How does an antibody grip a surface that mixes charge with exposed hydrophobic groups? On the HTH-type transcriptional repressor YtrA from Sedimentisphaera, the site sets arginines and lysine among proline, methionine and tyrosine. A binder has to cover the nonpolar parts while giving nearby polar groups a partner or access to water.

Target sequence: MIINIDTHSGIPIYRQITGEIKNLILSGTLTAGEQMPSVRELSAQLRVNPMTVSKAYSNLEMEGFFERRRGVGMFVNPQSEELREENGEQIIKDSLKSTVSRARSFGISKAELARIVQNLYESYSKGENDE

Starting antibody Fv: VH: DVQLQESGPSLVKPSQTLSLTCSVTGDSITRSAWSWIRKFPGNRLEYMGFVTSNGDTYYNPSLKSRISITRDTSKNQYYLDLNSVTTEDTATYYCANLFYAYWGQGTLVTVSA VL: DIVLTQSPATLSVTPGNSVSLSCRASQSVGNDLHWYQQKSHESPRLLIKYASELHSGIPSRFSGSGSGTDFTLSINSVETEDFGMYFCQQSNSATATFGGGTKLEIK

A model of the two together, with the target as the first chain:
């Protein structure tokens, strides 16, 4: 499992963790019923405060992406497919926040950013893509 | 709404164990992380440690040999034990949830002979 | 441990004027820096989270800025209810730490 943290993004680390995990669930990289690493294990892997990981896990559980099995740990909710449909727009919004923030810091205008997004979307439709 | 309330002795003798209870209402302690923080005379705040939603604990290294944080999920309470106290442990002790900025009222514990 | 140094230790201000309080970290904390207010005999009150996010219910005259090692809490048009202690707190490292505080008092 690979989670990328960008300390320069302006997005709180716990929100980056929740967004990355949601993307992994939506892509199928994390499958329904899969056991997540413990707070201690993931915080050591990411070199972040254990409380930050704990906050991310709590939010994911509250949103229905995780289920807790007492005495065992955190698991990807078996019904994660239904959550994809119900949360799709919000998940895309959350993923775009860091991109919008970074674009603003580079001086990319709203119009330029919208055009970049359109071009990327259309490149997937044509079946062409970057490697 | 969520409320936190500290309880325990206000006076503890040196070398004894300071034991405090935080009673939480309005939310389950299994759904979040819960902290102990203390304020010394002179307004210095010290983060003592926390317990996660699944019961794992993390302690300030300066207290590691003396501190224990436990919980009772059936009572919706979590606890602080601080062993071998000295007069330097005199402080106001707070339980808190730093995710949502919930704090107890604080309880002053004086350590003296 | 990450040391947070707050300055000034005491800041005297006439109500209606604006002030800025400084917090400097001994190493980068990214934006995992939070600001609290504490009045006598009260619990700490969260004002700003993650360097610049205003906490729910906090008046808009409070704002935060900075990242990495240098952070500022700004109070625009100080009101009499704003006097008290102000603490910064970092949550970047495994052991959270607080600054020594700035006392905001009436001039």
């Amino acid at each position: 499992m690979i989670i990328n943290i960008d300390t320069h993004s302006g997005i709180p680390i716990y929100r980056q963790i929740t967004g990355e995990i949601k993307n992994l669930i939506l892509s199928g990289t994390l499958t329904a019923g899969e056991q997540m690493p413990s707070v201690r294990e993931l915080s050591a892997q990411l070199r972040v405060n254990p409380m930050t990981v704990s906050k991310a896990y709590s939010n994911l559980e509250m949103e229905g992406f995780f289920e807790r099995r007492r005495g065992v740990g955190m698991f990807v909710n078996p019904q994660s497919e239904e959550l994809r449909e119900e949360n799709g727009e919000q998940i895309i919004k959350d993923s775009l926040k860091s991109t919008v923030s970074r674009a603003r810091s580079f001086g990319i205008s709203k119009a330029e950013l919208a055009r970049i997004v359109q071009n990327l979307y259309e490149s997937y439709s044509k079946g062409e893509n970057d490697e | 709404d969520v409320q936190l309330q500290e309880s325990g002795p206000s006076l503890v003798k040196p070398s004894q164990t300071l034991s405090l209870t935080c009673s939480v209402t309005g939310d389950s302690i299994t759904r979040s992380a819960w902290s102990w923080i203390r304020k010394f005379p002179g307004n210095r705040l010290e983060y003592m440690g926390f317990v996660t939603s699944n019961g794992d604990t993390y302690y300030n290294p300066s207290l590691k040999s003396r501190i224990s944080i436990t919980r009772d999920t059936s009572k919706n309470q979590y606890y602080l034990d601080l062993n071998s106290v000295t007069t330097e442990d005199t402080a106001t002790y707070y339980c808190a949830n730093l995710f949502y900025a919930y704090w107890g009222q604080g309880t002053l514990v004086t350590v003296s002979a | 441990d990450i040391v947070l140094t707050q300055s000034p230790a005491t800041l005297s201000v006439t109500p209606g004027n604006s002030v800025s309080l400084s917090c400097r970290a001994s190493q980068s904390v990214g934006n995992d820096l939070h600001w609290y207010q504490q009045k006598s005999h009260e619990s700490p009150r969260l004002l700003i989270k993650y360097a610049s996010e205003l906490h729910s219910g906090i008046p808009s005259r409070f704002s935060g800025s900075g990242s990495g090692t240098d952070f500022t809490l700004s109070i625009n048009s100080v009101e009499t209810e704003d006097f008290g202690m102000y603490f910064c707190q970092q949550s970047n490292s495994a052991t959270a730490t607080f600054g020594g505080g700035t006392k905001l008092e009436i001039k």

All structures and outcomes here are computed, and none comes from an experiment. Numbering runs sequentially along each chain, and antibody residues are marked VH or VL.

VH Tyr58, in CDR-H2, hydrogen-bonds to the backbone of target Arg40 and rests against Arg40 and Pro50. What happens to binding in the VH Y58W mutant?

Prediction: It likely goes down, so the starting design stays. The mutant has no reliable pose, but tryptophan is bulkier than tyrosine and lacks its hydroxyl, so it may be unable to keep the same contacts.

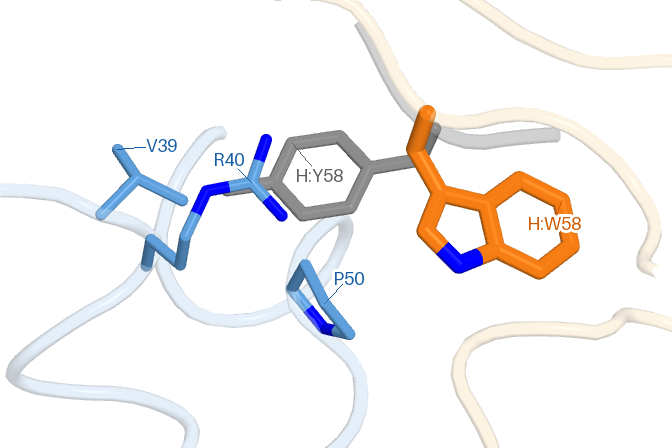
VH Y58W is laid onto the earlier pose, with the old side chain gray, the new one orange and target Val39, Arg40 and Pro50 blue. Throughout, dashed lines are the polar contacts of just the one model drawn; the text follows the consensus of the predictions, so the two can differ.

VL Ser93, in CDR-L3, hydrogen-bonds through its backbone to target Asn49. Does VL S93G damage binding?

Prediction: It does; modelled binding suffers, and serine is kept. No dependable structure emerges. Glycine could make the same backbone bond, but its flexibility may loosen the loop that presents it.

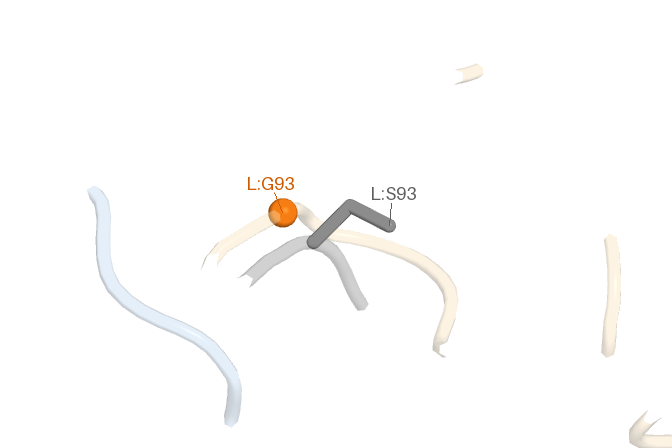
VL S93G is shown with no target residue close enough to draw.

VH Thr30, in CDR-H1, only grazes target Arg68. Does VH T30D weaken binding?

Prediction: No, it is expected to strengthen it, and the change is carried forward. The aspartate forms a salt bridge with target Arg70. A negative charge probably suits this arginine-rich edge better than a neutral hydroxyl does.

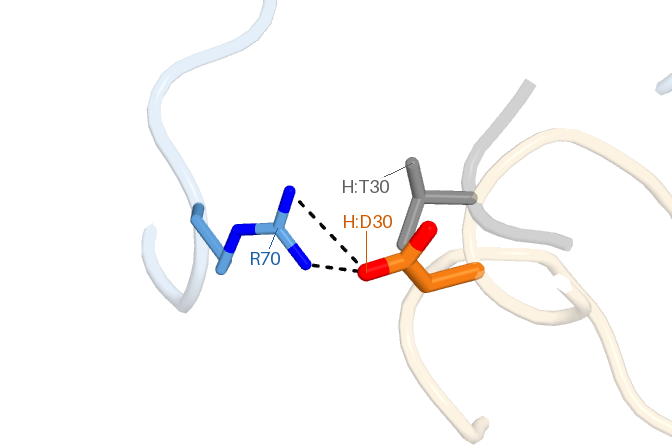
VH T30D is shown with target Arg70.

VH Asn54, in CDR-H2, brushes target Gly71 and Gly73. How does the VH N54Q mutant bind compared with the best design so far?

Prediction: It binds more tightly in the model and becomes the best design so far. Glutamine, longer by a methylene, lies against target Val39 and hydrogen-bonds to its backbone, so the extra reach plausibly helps.

Other contacts shift too. VH Arg31 gains a backbone hydrogen bond to target Ser58 and a salt bridge with target Glu61, while VH Asp56 settles against target Arg40. VH Thr57 and VH Tyr58 lose their hydrogen bonds to that arginine, and the tyrosine leaves target Val39. The gain may reflect this whole rearrangement.

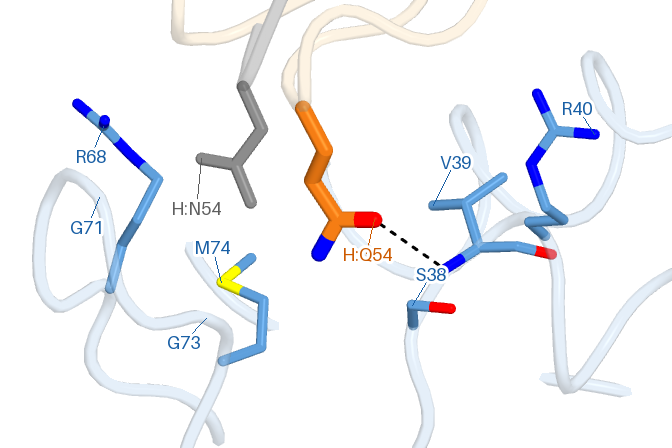
VH N54Q is shown with target Ser38, Val39, Arg40, Arg68, Gly71, Gly73 and Met74.

VH Tyr58 now rests on target Pro50. In this setting, does VH Y58W cost anything in binding?

Prediction: Yes, much of the computed binding is lost, and tyrosine stays. The mutant cannot be placed with confidence. Since the tyrosine's hydrogen bond is already gone, the larger ring's fit among its present neighbours is the likelier problem.

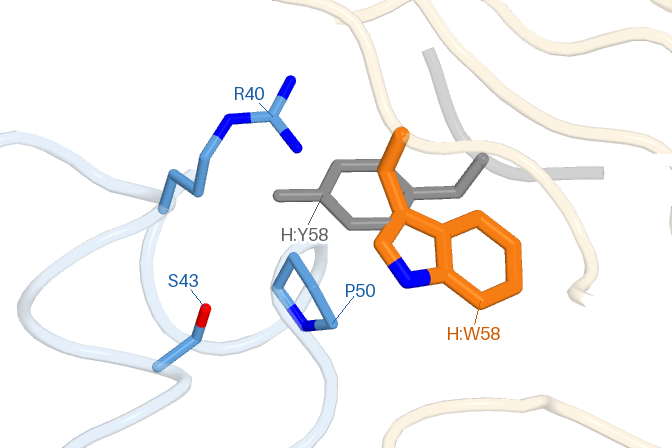
VH Y58W is shown with target Arg40, Ser43 and Pro50.

VL Asp32, in CDR-L1, makes only slight contact with target Ile13. What happens to binding with VL D32V?

Prediction: It likely drops sharply, and the change is discarded. There is no trustworthy pose, and the slight original contact does not explain the loss. Aspartate may support the loop or complement the site's positive charge.

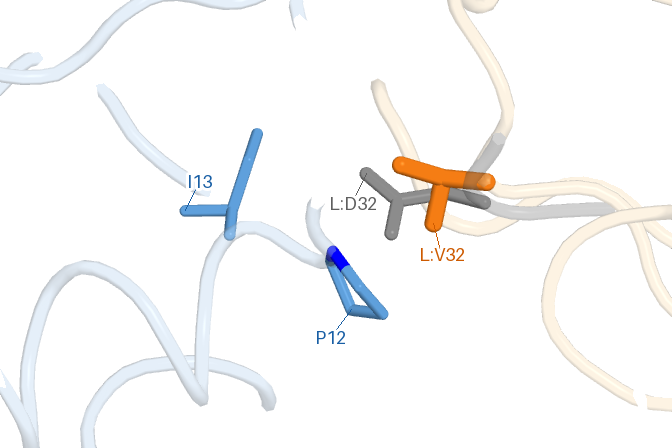
VL D32V is laid onto the earlier pose beside target Pro12 and Ile13.

VH Ala33, in CDR-H1, just reaches target Ser54. Does VH A33I damage binding?

Prediction: It does; predicted binding suffers badly, so alanine remains. The bound arrangement is uncertain, but a branched isoleucine may need more room than this position offers.

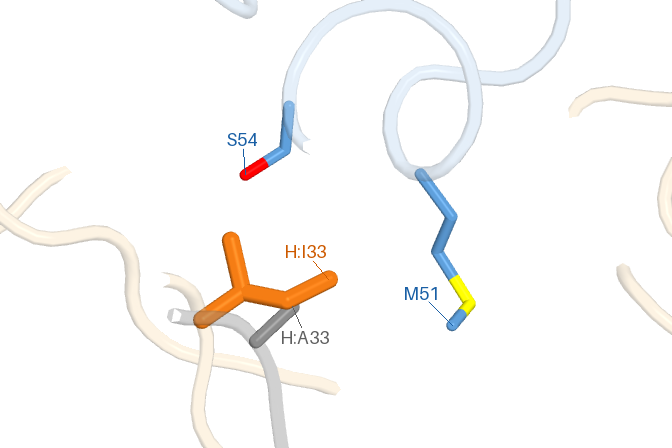
VH A33I is shown with target Met51 and Ser54.

VH Asp30 now forms salt bridges with target Arg68 and Arg70, VH Asp56 lies against target Arg40 and pairs with its charge, and VL Asn92 grazes target Ile13 and Asn49. Does combining VH D30T, VH D56N and VL N92L weaken binding?

Prediction: Yes, it is expected to weaken it greatly, and the combination is dropped. No reliable pose results. Removing the acidic partners of the target's arginines is a plausible cause, though this mutant isolates none of its changes.

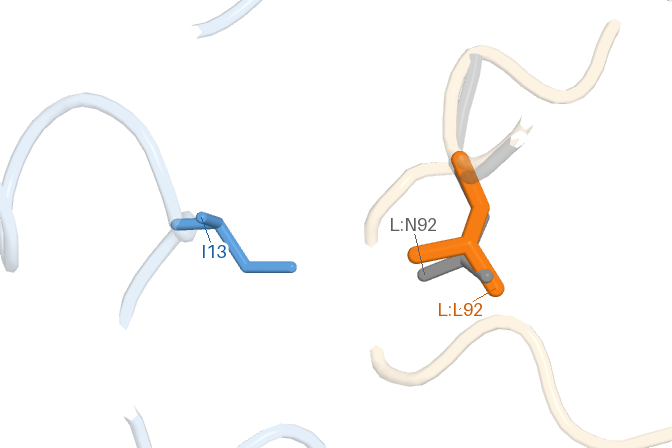
VL N92L is laid onto the earlier pose beside target Ile13.

VH Ala101, in CDR-H3, has no lasting contact with the target. How does the VH A101P mutant bind compared with the best design so far?

Prediction: It likely binds more tightly, and proline is carried forward. The proline makes no steady contact either, but nearby VH Phe99 now also leans on target Ser58. Proline restricts the backbone, so it may help by holding the loop in a useful shape.

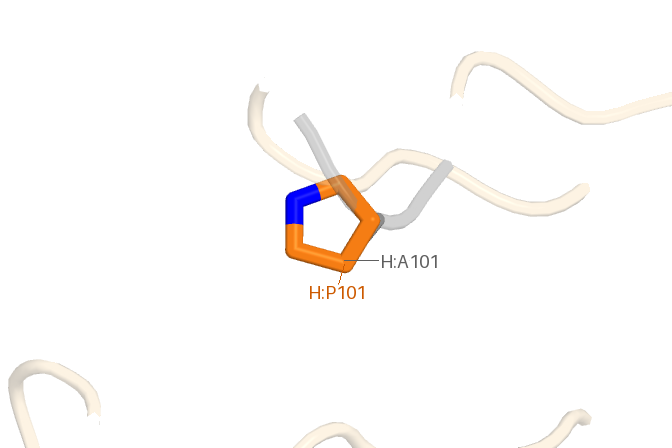
VH A101P is shown with no target residue close enough to draw.

With that proline in place, VH Tyr58 still sits on target Pro50. Does VH Y58W cost anything here?

Prediction: Yes, the modelled loss is large, and the change is not kept. The pose is again unresolved. The altered CDR-H3 apparently does nothing to accommodate the larger ring in CDR-H2.

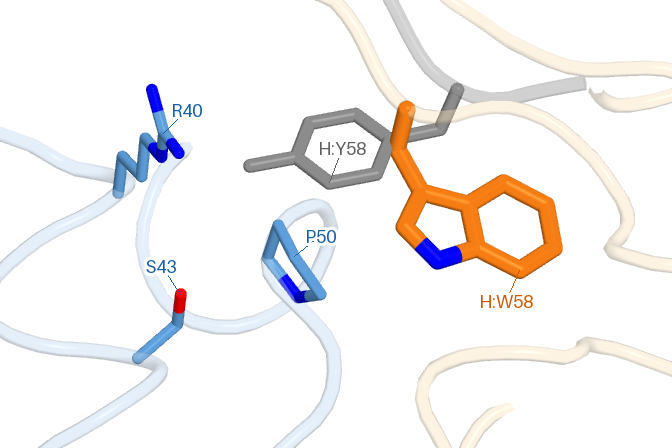
VH Y58W is shown beside target Arg40, Ser43 and Pro50.

VH Ser53, in CDR-H2, lightly touches target Ser54 and Arg68, VH Tyr58 rests on target Pro50, and VL Asn92, in CDR-L3, brushes target Ile13 and Asn49. What happens to binding when VH S53Q, VH Y58W and VL N92L come together?

Prediction: It likely goes up, and all three changes are kept. VH Gln53 fits against target Ser54 and hydrogen-bonds to its backbone and side chain, while VL Tyr50 gains a hydrogen bond to target Lys55. VH Trp58 has no steady target contact, and VL Leu92 only brushes the same residues as before.

The glutamine's bonds may offset a cost of the tryptophan, or the loop may now accommodate the ring. No change can take sole credit, but the result shows that one disfavored alone can belong to a favored combination.

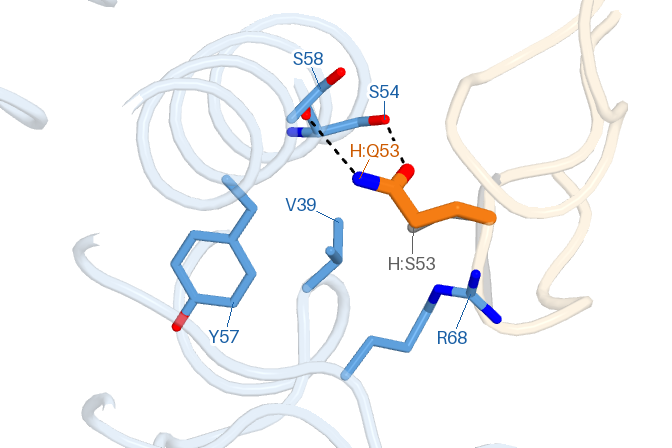
VH S53Q is shown with target Val39, Ser54, Tyr57, Ser58 and Arg68.

VL Ala94, in CDR-L3, skims target Asn49 and Pro50. Does VL A94L damage binding?

Prediction: It does; computed binding suffers, and alanine stays. Leucine presses against target Pro50, but the hydrogen bond from VL Tyr50 to target Lys55 disappears. Added bulk may shift the interface enough to outweigh the local gain.

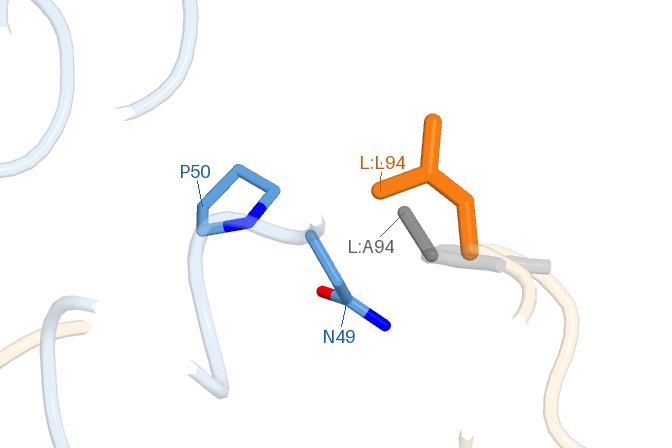
VL A94L is shown with target Asn49 and Pro50.

VH Phe50, in CDR-H2, covers target Pro50 and Met51. Does VH F50P weaken binding?

Prediction: Yes, in the model it does, so phenylalanine is retained. Proline keeps the contact with target Met51 but loses target Pro50, which VH Trp58 now meets. That seems a poor substitute for an aromatic ring spanning the patch, and proline may also strain the backbone.

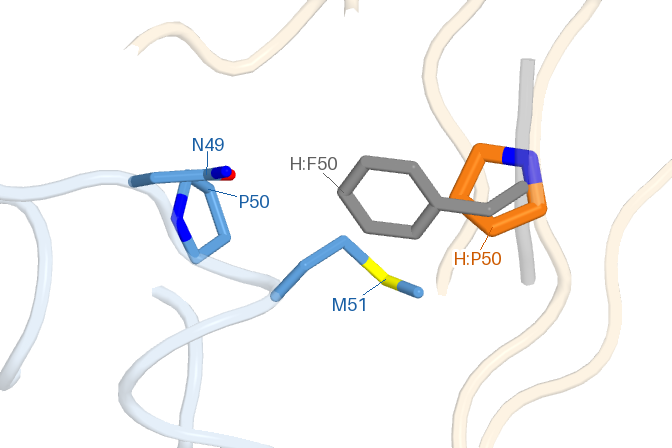
VH F50P is shown with target Asn49, Pro50 and Met51.

VH Phe99, in CDR-H3, nestles against target Met51, Ser54, Lys55 and Ser58, and its backbone hydrogen-bonds to that lysine. How does the VH F99Y mutant bind compared with the best design so far?

Prediction: It is expected to bind more weakly and is set aside. Tyrosine keeps the methionine and lysine contacts but loses the packing against the serines. VH Gln53 gains a hydrogen bond to target Ser58, while VL Tyr50 loses its bond to target Lys55. The added hydroxyl probably nudges the ring out of a close fit.

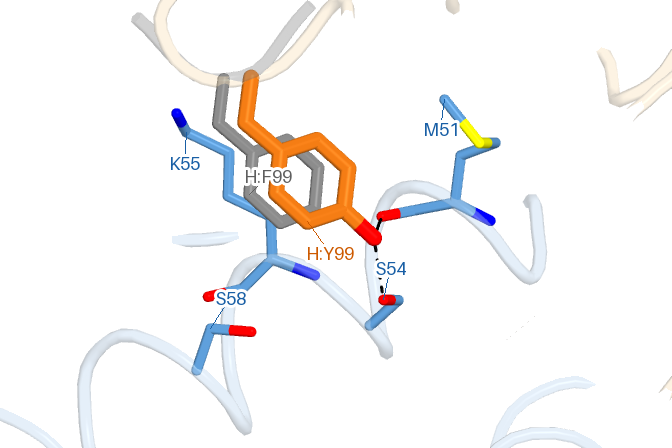
VH F99Y is shown with target Met51, Ser54, Lys55 and Ser58.

VH Asp30 pairs with target Arg68 and Arg70. VL Tyr50, in CDR-L2, lies on target Pro12 and Tyr14 and hydrogen-bonds to target Lys55, while VL Leu92 grazes target Ile13 and Asn49. Do VH D30T, VL Y50Q and VL L92D together cost anything in binding?

Prediction: Yes, predicted binding falls steeply, and none is kept. The mutant has no dependable pose. Losing salt bridges and aromatic packing at once could explain this, but the contributions cannot be separated.

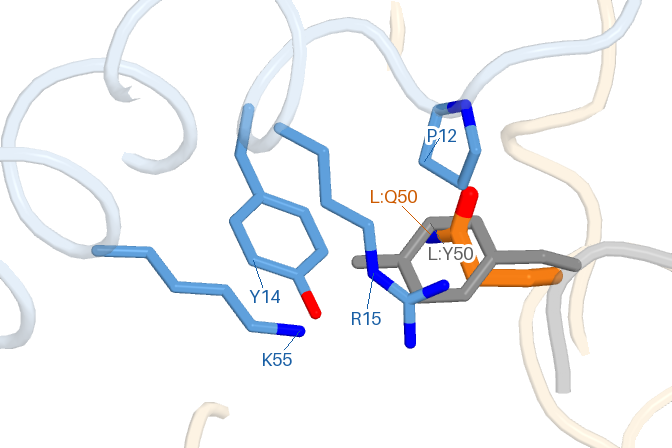
VL Y50Q is shown with target Pro12, Tyr14, Arg15 and Lys55.

VH Gln53 touches and hydrogen-bonds to target Ser54. VH Gln54 lies along target Ser38 and Val39, bonding to the valine's backbone, and VL Asp32 just reaches target Ile13. What happens to binding with VH Q53S, VH Q54N and VL D32F?

Prediction: It likely goes far down, and the best design so far stands. No pose is convincing. The shorter VH side chains may fall short of their partners, and a hydrophobic residue may again be unsuitable at VL position 32, but neither explanation is isolated.

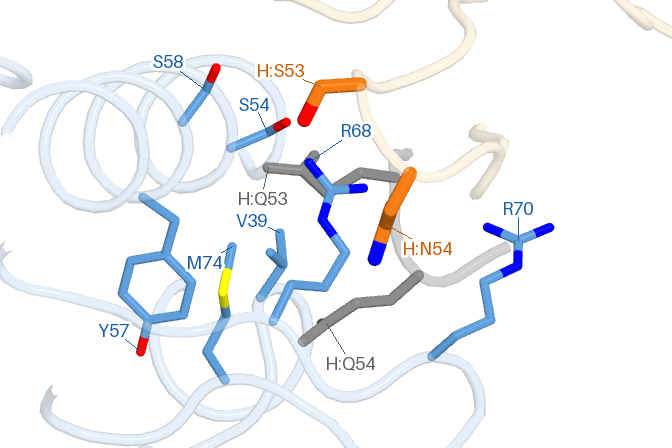
VH Q53S and VH Q54N are shown with target Val39, Ser54, Tyr57, Ser58, Arg68, Arg70 and Met74.

Which design is best overall? It carries VH T30D, S53Q, N54Q, Y58W and A101P, together with VL N92L. Its interface is modelled with confidence, and it is predicted to bind far better than the starting design.

Final sequence: VH: DVQLQESGPSLVKPSQTLSLTCSVTGDSIDRSAWSWIRKFPGNRLEYMGFVTQQGDTWYNPSLKSRISITRDTSKNQYYLDLNSVTTEDTATYYCANLFYPYWGQGTLVTVSA VL: DIVLTQSPATLSVTPGNSVSLSCRASQSVGNDLHWYQQKSHESPRLLIKYASELHSGIPSRFSGSGSGTDFTLSINSVETEDFGMYFCQQSLSATATFGGGTKLEIK

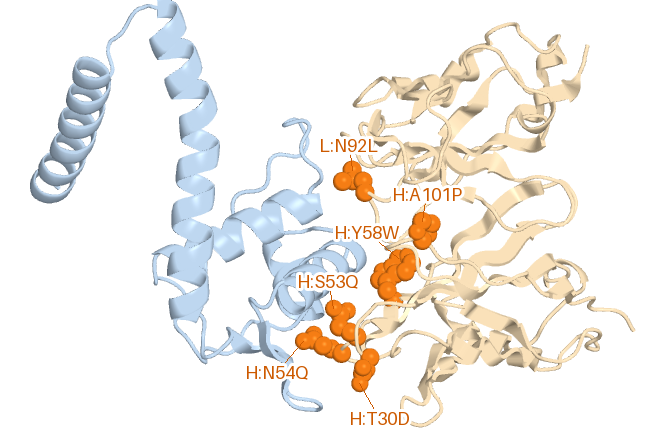
The whole final complex shows the target in pale blue and the binder in pale orange, with side chains that differ from the start as orange spheres.

What does this target want from a binder? The predictions favor aromatic rings over its nonpolar surfaces: VH Phe50 on target Pro50 and Met51, VH Phe99 along the helix from target Met51 to Ser58, and VL Tyr50 on target Pro12 and Tyr14. Around these, they favor acids facing arginines, with VH Asp30 at target Arg68 and Arg70, VH Asp56 at target Arg40, and VL Glu53, which is never varied, at target Arg15.

They also favor glutamines at VH positions 53 and 54, long enough to reach the target backbone, and loop residues that may limit flexibility, namely proline at VH 101 and serine over glycine at VL 93.

The predictions disfavor extra bulk at VH 33 and VL 94, a hydroxyl on VH Phe99, proline at VH 50, hydrophobic replacements for VL Asp32, and combinations that strip away salt bridges. Tryptophan at VH 58 is tolerated only alongside VH S53Q and VL N92L, so it is best avoided as a change on its own.